The target is hemoglobin from Alphaproteobacteria, possibly a single domain of it.

Target sequence: MTSILDQIGGEEALRRLVNRFYDLVETDPRGRQILHLHFRGHGLSHVREEQFNFLSGFLGGRRYYLEKHGNMDVKTMHAHIPIRAGDADDWLALMDQAILDCGLSGPHVDRMRATFTRVAHVLVNDLPASGIPA

Starting nanobody, numbered sequentially along the chain: QVQLVESGGGLVQAGGSLRLSCAASGFTFSIYEMAWFRRAPGKEREFVAAINSKGGSTFYTDSVKGRFTISRDHAKNTVSLQMNSLRPEDTAVYYCAAYVDEEDEGRSRNYWGQGTRVTVSA

The two are predicted to dock like this:
Amino acid sequence: MTSILDQIGGEEALRRLVNRFYDLVETDPRGRQILHLHFRGHGLSHVREEQFNFLSGFLGGRRYYLEKHGNMDVKTMHAHIPIRAGDADDWLALMDQAILDCGLSGPHVDRMRATFTRVAHVLVNDLPASGIPA
Amino acid sequence: QVQLVESGGGLVQAGGSLRLSCAASGFTFSIYEMAWFRRAPGKEREFVAAINSKGGSTFYTDSVKGRFTISRDHAKNTVSLQMNSLRPEDTAVYYCAAYVDEEDEGRSRNYWGQGTRVTVSA
Repeated sequence: MTSILDQIGGEEALRRLVNRFYDLVETDPRGRQILHLHFRGHGLSHVREEQFNFLSGFLGGRRYYLEKHGNMDVKTMHAHIPIRAGDADDWLALMDQAILDCGLSGPHVDRMRATFTRVAHVLVNDLPASGIPA
Repeated sequence: QVQLVESGGGLVQAGGSLRLSCAASGFTFSIYEMAWFRRAPGKEREFVAAINSKGGSTFYTDSVKGRFTISRDHAKNTVSLQMNSLRPEDTAVYYCAAYVDEEDEGRSRNYWGQGTRVTVSA
């Protein structure tokens, strides 16, 4: 069975998608909170690499994130970070725009979007924003 | 209850071969990616090889490509690592790992064995 990753064009296509997504995150007002949640202590090139590594395995390819970190449990990795429904909506909106900008379409892309939506909603939590500037 | 039990470690001369085996129980083996990691004395754990749940895709760290072969047997619920052309640098405790994403949950499950020691003498 061909993975979603293979169907969108493999690792090269995924890298273009991730790079476009974070280009949007850097320039779109909706990206400000995403940067805050991901940029703590690391530069944006580190975030792009980590996201590529995670999404490769997530979409059925090589699990670079697991190889490097020994774990890919995204909910556990975000358990200490306040994530609101609006944050998930912003992430999904910018990812949808990146998908369009990369020219990706078709049933496999629809499945990819559905998976992103499910996971983004799972990450929403009710943690207080204590001590963390908006 | 999930168990991963490694076997096949031992002492071998450089240039020799060993075959590691990992017997899996307590979970649906066919949906898990299986992997080998290793930890050399004084070093951090490192990835060695992985095989996807269907067995069609394998991945290797660069230092073992062409020398090690990972395989899985769904009838026996085992994953194996054939290690050829062994070098002293391959000396480590080798760990079996099992991994699966829970697609709807943003969660994953991963399990580790207790390890089997491989020593490669010059």

All structures and binding effects described here were computed, not measured.

## Round 1: E33S

The first replacement was E33S in the binder's CDR1, where Glu33 lay against target Arg63 and formed a salt bridge with it. Serine was predicted to weaken binding greatly, so the starting design remained the reference, the best design so far. The variant could not be placed reliably on the target. A short, neutral side chain presumably could not stand in for a carboxylate beside that arginine.

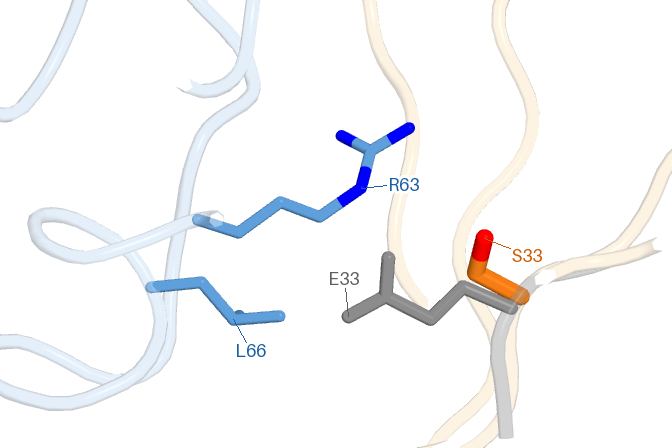
E33S near target Arg63 and Leu66, with the old side chain in gray, the new one in orange and target residues in blue. Throughout, dashed lines are the polar contacts of just the one model drawn; the description keeps to bonds found in a majority of the models.

## Round 2: Y99V and D104E

Both replacements fell in CDR3, where Tyr99 contacted target Arg63, Leu66 and Met72, and Asp104 paired with target Arg118. Predicted binding was essentially unchanged, and neither was kept. Val99 retained Arg63 and Leu66, while binder Ser108 picked up Met72 but loosened its hold on target Asp73. Glu104 only grazed Arg118, which gained a hydrogen bond to the backbone of binder Glu103. Gains and losses may have canceled.

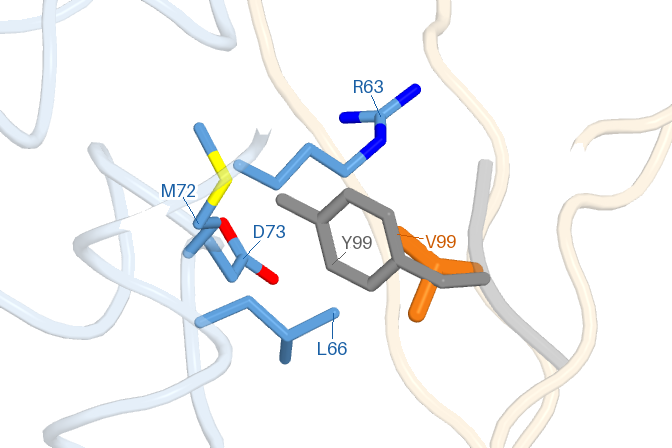
Y99V with target Arg63, Leu66, Met72 and Asp73.

## Round 3: G106Q and S108N

In CDR3, Gly106 made backbone-to-backbone hydrogen bonds with target Val74 and Lys75, and Ser108 was hydrogen-bonded to target Asp73. With G106Q and S108N, the nanobody was expected to be a much weaker binder, and the reference stood. No convincing pose emerged. Larger side chains may have disturbed the close approach of the two backbones, though either replacement could have been responsible.

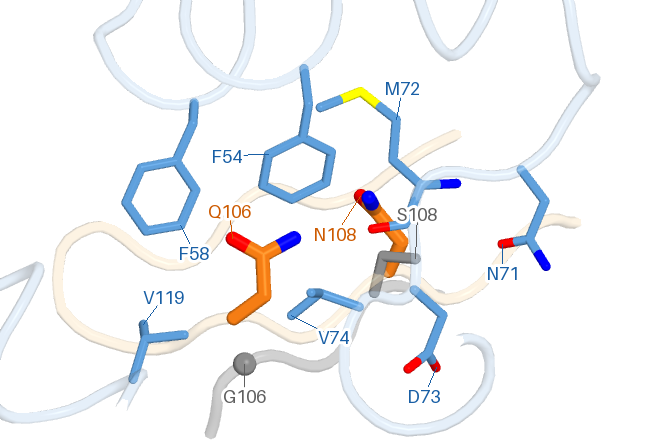
G106Q and S108N laid onto the reference pose, near target residues including Met72, Asp73 and Val74.

## Round 4: N52K and E103P

N52K changed a CDR2 asparagine with no consistent target contact, and E103P a CDR3 glutamate that brushed target Thr115, Arg118 and Val119. The pair was predicted to strengthen binding and became part of the reference. Lys52 hydrogen-bonded to the backbone of target Gly61, despite the nearby positive charge of target Arg63. Pro103 only skimmed target Phe58 and Val119, but may have stiffened the loop. Their contributions could not be separated.

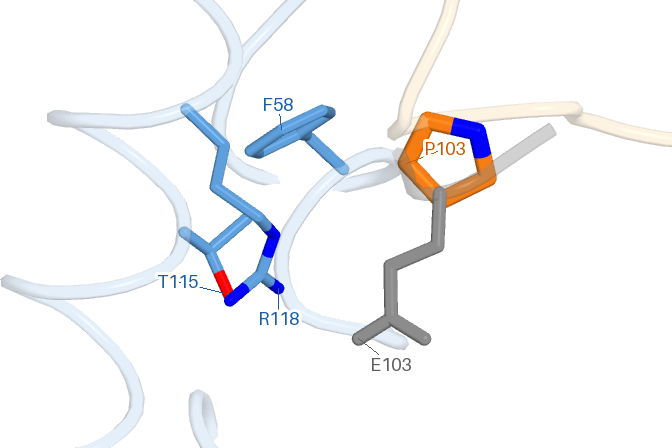
E103P with target Phe58, Thr115 and Arg118.

## Round 5: N110S

N110S shortened a CDR3 side chain that hydrogen-bonded to the backbone of target Gly70. It made no appreciable difference to predicted binding and was not carried forward. Ser110 found no lasting partner, suggesting that the original bond was worth little, as is common where water can substitute.

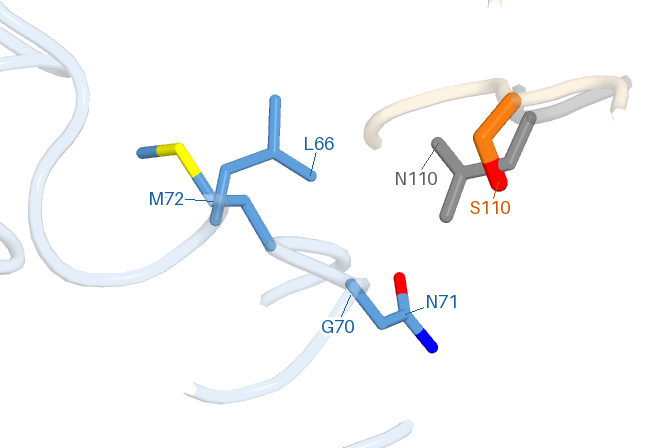
N110S beside target Leu66, Gly70, Asn71 and Met72.

## Round 6: S108K

S108K replaced the CDR3 serine that exchanged hydrogen bonds with target Asp73. It was predicted to destabilize the complex, so serine stayed. Lys108 sat close to target Arg63, while binder Tyr99 lost contact with target Arg63 and Met72, and binder Asp104 lost its salt bridge to target Arg118. Charge repulsion and added bulk probably unsettled the loop.

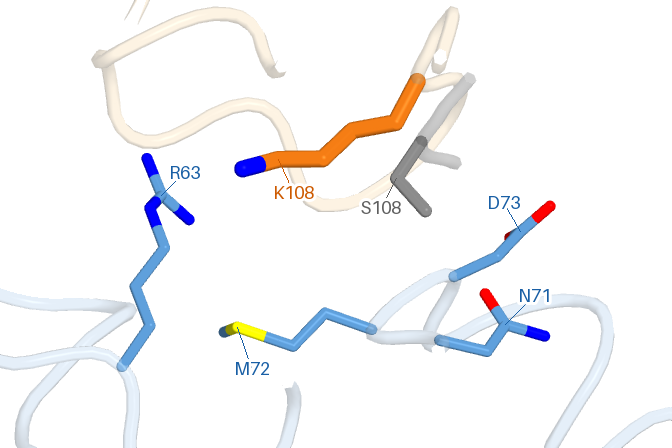
S108K among target Arg63, Asn71, Met72 and Asp73.

## Round 7: F59Y and D101Y

Phe59 in CDR2 rested against target Arg62, and Asp101 in CDR3 supplied a second salt bridge to target Arg63. Changing both to tyrosine was predicted to impair binding, and the reference was unchanged. Tyr59 kept the Arg62 contact, whereas Tyr101 traded the salt bridge for contact with target Phe58. The lost charge pair seemed the likelier cause, although it was not tested alone.

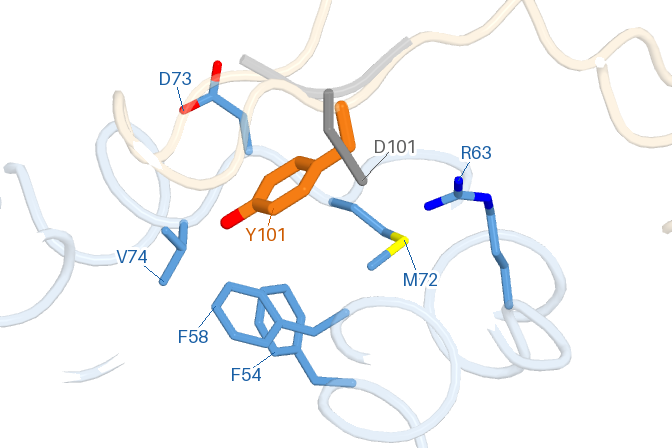
D101Y with nearby target residues, including Phe58 and Arg63.

## Round 8: D101Y and G106Y

D101Y returned alongside G106Y, altering the CDR3 residues that paired with target Arg63 and bonded to the backbone of target Val74 and Lys75. A large loss of binding was predicted, and both were discarded. The variant had no dependable pose to inspect. A bulky ring at binder position 106 may have compounded the loss of the acid.

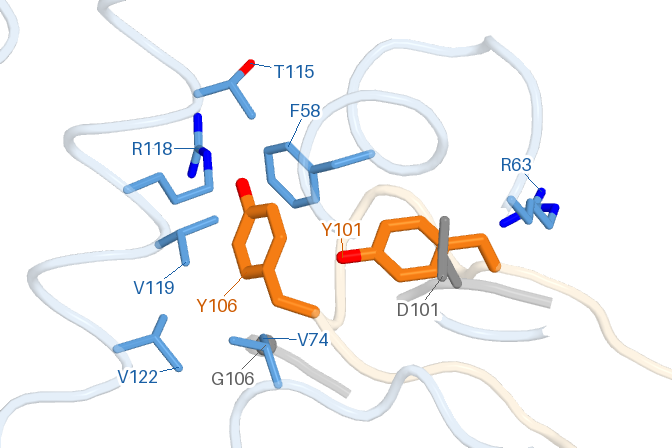
G106Y and D101Y with target residues including Phe58, Arg63, Val74 and Val119.

## Round 9: K52G and P103V

K52G removed the CDR2 side chain that reached target Gly61, and P103V replaced the CDR3 proline lying lightly against target Phe58 and Val119. Together they were predicted to destabilize the complex severely, and neither was retained. Gly52 made no persistent contact, and Val103 remained at the margin of the interface. The lost hydrogen bond, greater freedom in both loops, or both could account for this.

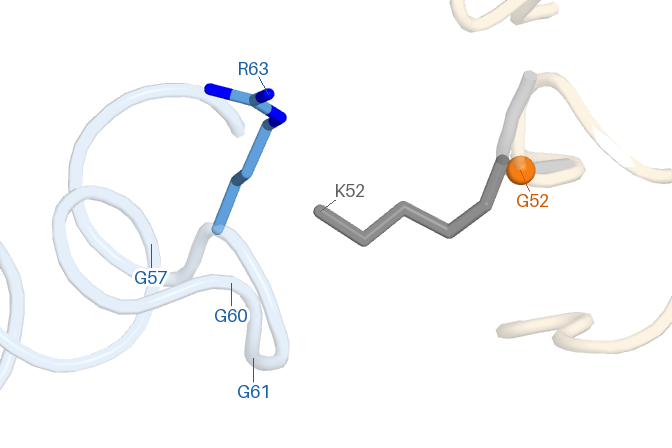
K52G near target Gly57, Gly60, Gly61 and Arg63.

## Round 10: K52N and D104E

K52N restored the original CDR2 asparagine in place of the lysine bonded to target Gly61, while D104E lengthened the CDR3 acid paired with target Arg118. This variant was expected to bind far more weakly than the reference and was dropped. Its placement was too uncertain to assign contacts. Because D104E had been tolerated alongside Y99V, suspicion fell on losing Lys52, and Pro103 evidently did not protect against the double change.

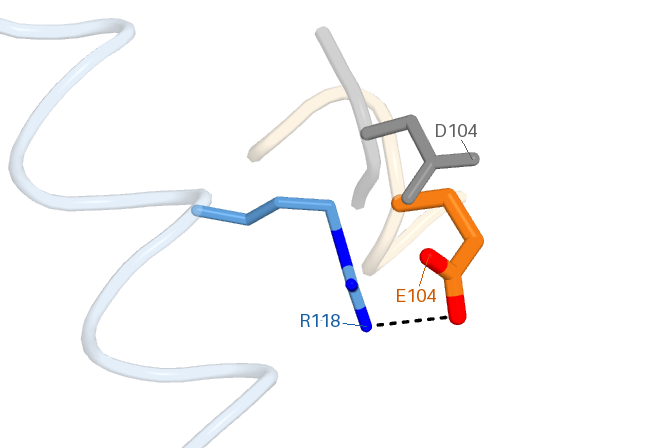
D104E beside target Arg118.

## Round 11: Y99V and N110L

In CDR3, Tyr99 still touched target Arg63, Leu66 and Met72, and Asn110 still bonded to target Gly70. Y99V with N110L was predicted to improve binding, giving a new reference. Val99 kept Arg63 and Leu66, and Leu110 settled against Leu66 and Gly70. Binder Ser108 now hydrogen-bonded to Arg63 and paired its backbone with that of Met72, while some contacts with target Asp73 and Lys75 disappeared.

Since Y99V had brought no net gain in round 2, nonpolar packing by Leu110 was an attractive explanation, though it may have depended on the smaller residue at 99.

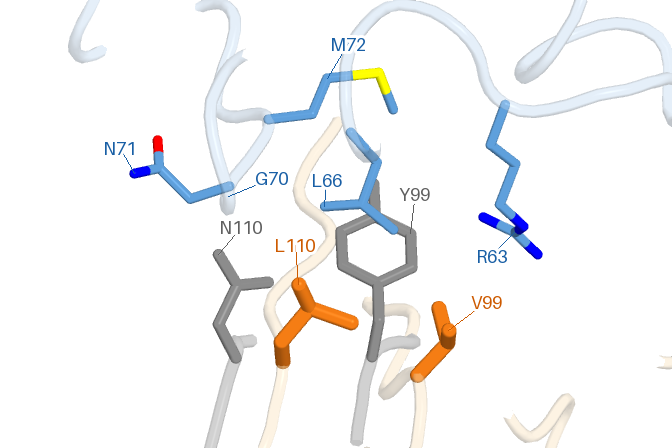
Y99V and N110L with target Arg63, Leu66, Gly70, Asn71 and Met72.

## Round 12: G55R and V99L

G55R changed a CDR2 glycine with no regular target partner, and V99L enlarged the CDR3 valine against target Arg63 and Leu66. The combination was predicted to weaken binding and was set aside. Arg55 formed a salt bridge with target Asp6, and Leu99 contacted target Met72 instead of Leu66. The pose shifted, however, breaking the salt bridge from binder Asp101 to Arg63 and the backbone bond from binder Gly106 to target Val74. A new peripheral contact apparently did not repay these central losses.

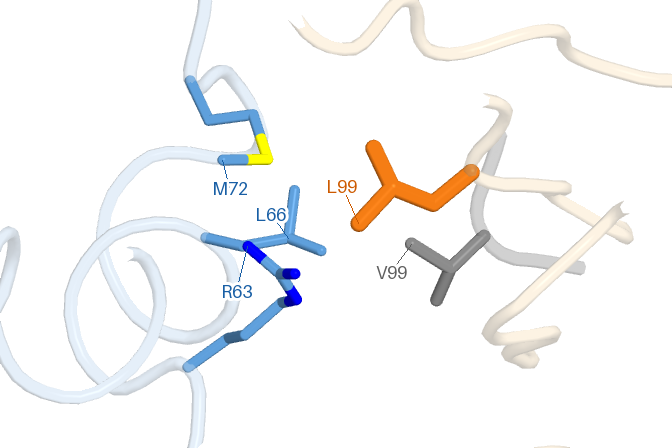
V99L against target Arg63, Leu66 and Met72.

## Round 13: G106L

G106L added a side chain to the CDR3 glycine whose backbone bonded to target Val74. It was predicted to stabilize the complex and joined the reference. Leu106 preserved that bond and nestled against target Val74, Lys75, Val119 and Val122, while binder framework residue Phe47 gained contact with target Arg62. Covering the valine patch probably supplied the benefit. Glycine was therefore not required here, and the earlier glutamine and tyrosine may have fitted poorly or suffered from their companion replacements.

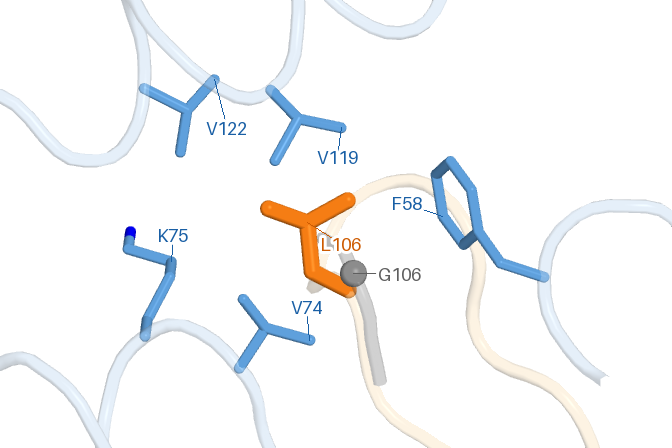
G106L among target Phe58, Val74, Lys75, Val119 and Val122.

## Round 14: L106E

L106E put an acid in place of the CDR3 leucine covering target Val74, Lys75, Val119 and Val122. The result was expected to be a weaker binder, so leucine stayed. Glu106 held no stable contact, and the nanobody shifted, with its Phe37 moving from target Glu67 to Leu66 and Gly70. The cost of burying a carboxylate among valines was the likely reason, even with Lys75 nearby.

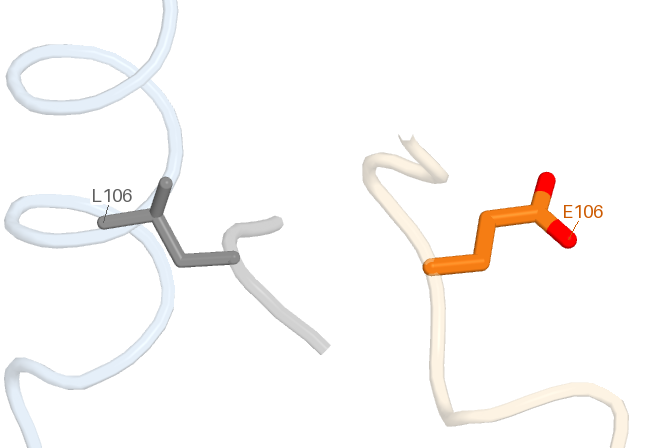
L106E with the old binder laid onto the new pose and no target residue near enough to draw.

## Round 15: F59L and L106V

F59L removed the CDR2 ring lying on target Gly61 and Arg62, and L106V shortened the CDR3 leucine on the target's valine patch. They were predicted to impair binding sharply, leaving the reference in place. Leu59 kept both neighbors, and Val106 lost only target Lys75. Elsewhere, binder Lys52 and Tyr60 lost hydrogen bonds to Gly61 and Arg62, and binder Phe47 left target Glu67, although new contacts included a salt bridge from binder Glu105 to target Arg118. The fit around CDR2 may have loosened, but the contacts did not fully explain so large an effect.

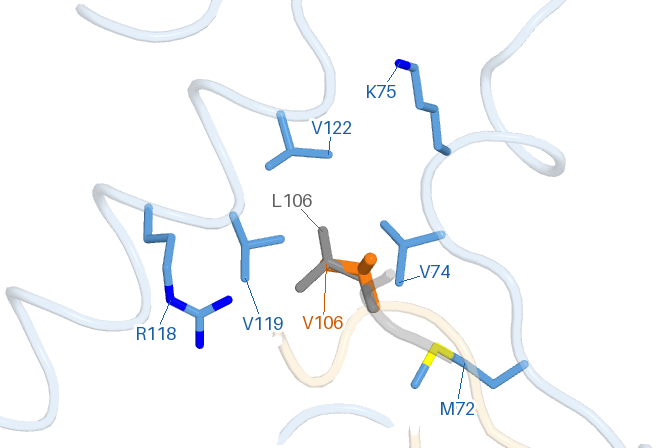
L106V with target residues including Val74, Lys75, Val119 and Val122.

## Round 16: K52Y and G55Y

Both replacements lay in CDR2, where Lys52 bonded to the backbone of target Gly61 and Gly55 just reached target Met1. The two tyrosines were predicted to weaken binding and were not adopted. Tyr55 spread over target Met1, Thr2, Ser3 and Gly60, but Tyr52 only brushed target Gly60 and Arg63. Binder Tyr60 lost its bond to target Arg62, and binder Arg107 its salt bridge to target Asp73. New contacts near the target's N-terminus and Arg118 apparently could not offset these losses.

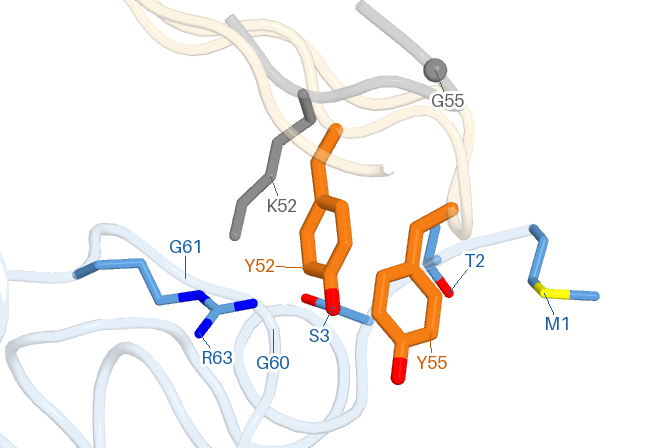
K52Y and G55Y near target Met1, Thr2, Ser3, Gly60, Gly61 and Arg63.

## The final design

The best design came from round 13 and carried N52K, Y99V, E103P, G106L and N110L. It was expected to be a much stronger binder than the starting nanobody, with moderate confidence in its modelled interface.

Final sequence: QVQLVESGGGLVQAGGSLRLSCAASGFTFSIYEMAWFRRAPGKEREFVAAIKSKGGSTFYTDSVKGRFTISRDHAKNTVSLQMNSLRPEDTAVYYCAAVVDEPDELRSRLYWGQGTRVTVSA

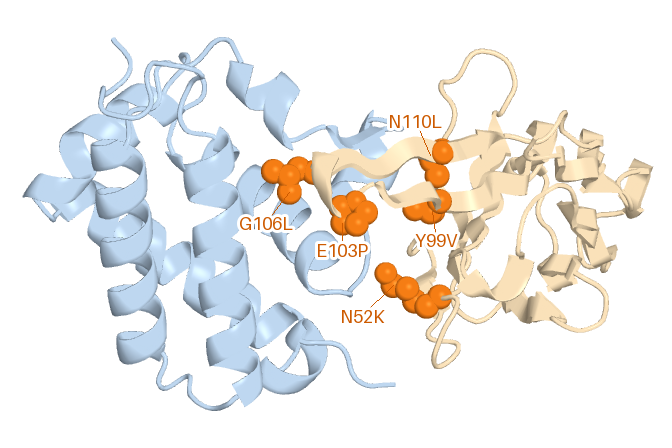
The final complex, with the target in pale blue, the binder in pale orange and side chains that differ from the start as orange spheres.

## What this target wants

The predictions favored acids at binder positions 33 and 101 to pair with target Arg63, with the clearest evidence for Glu33. They also favored aliphatic side chains in CDR3: Leu106 over target Val74, Val119 and Val122, and Val99 together with Leu110 around target Leu66. Small, polar Ser108 suited the spot where the binder's backbone ran along the target strand at Met72, with binder Arg107 pairing with target Asp73.

Around target Gly61 and Arg62, the preferred binder kept Lys52 and Phe59, with framework Phe37 and Phe47 against target Glu67. Every variant that gave up Lys52 was predicted to bind more weakly, though each carried a second replacement.

The predictions argued against removing the acids beside target Arg63, placing lysine at binder position 108 or glutamate at 106, and gaining peripheral contacts through position 55 at the expense of central hydrogen bonds and salt bridges.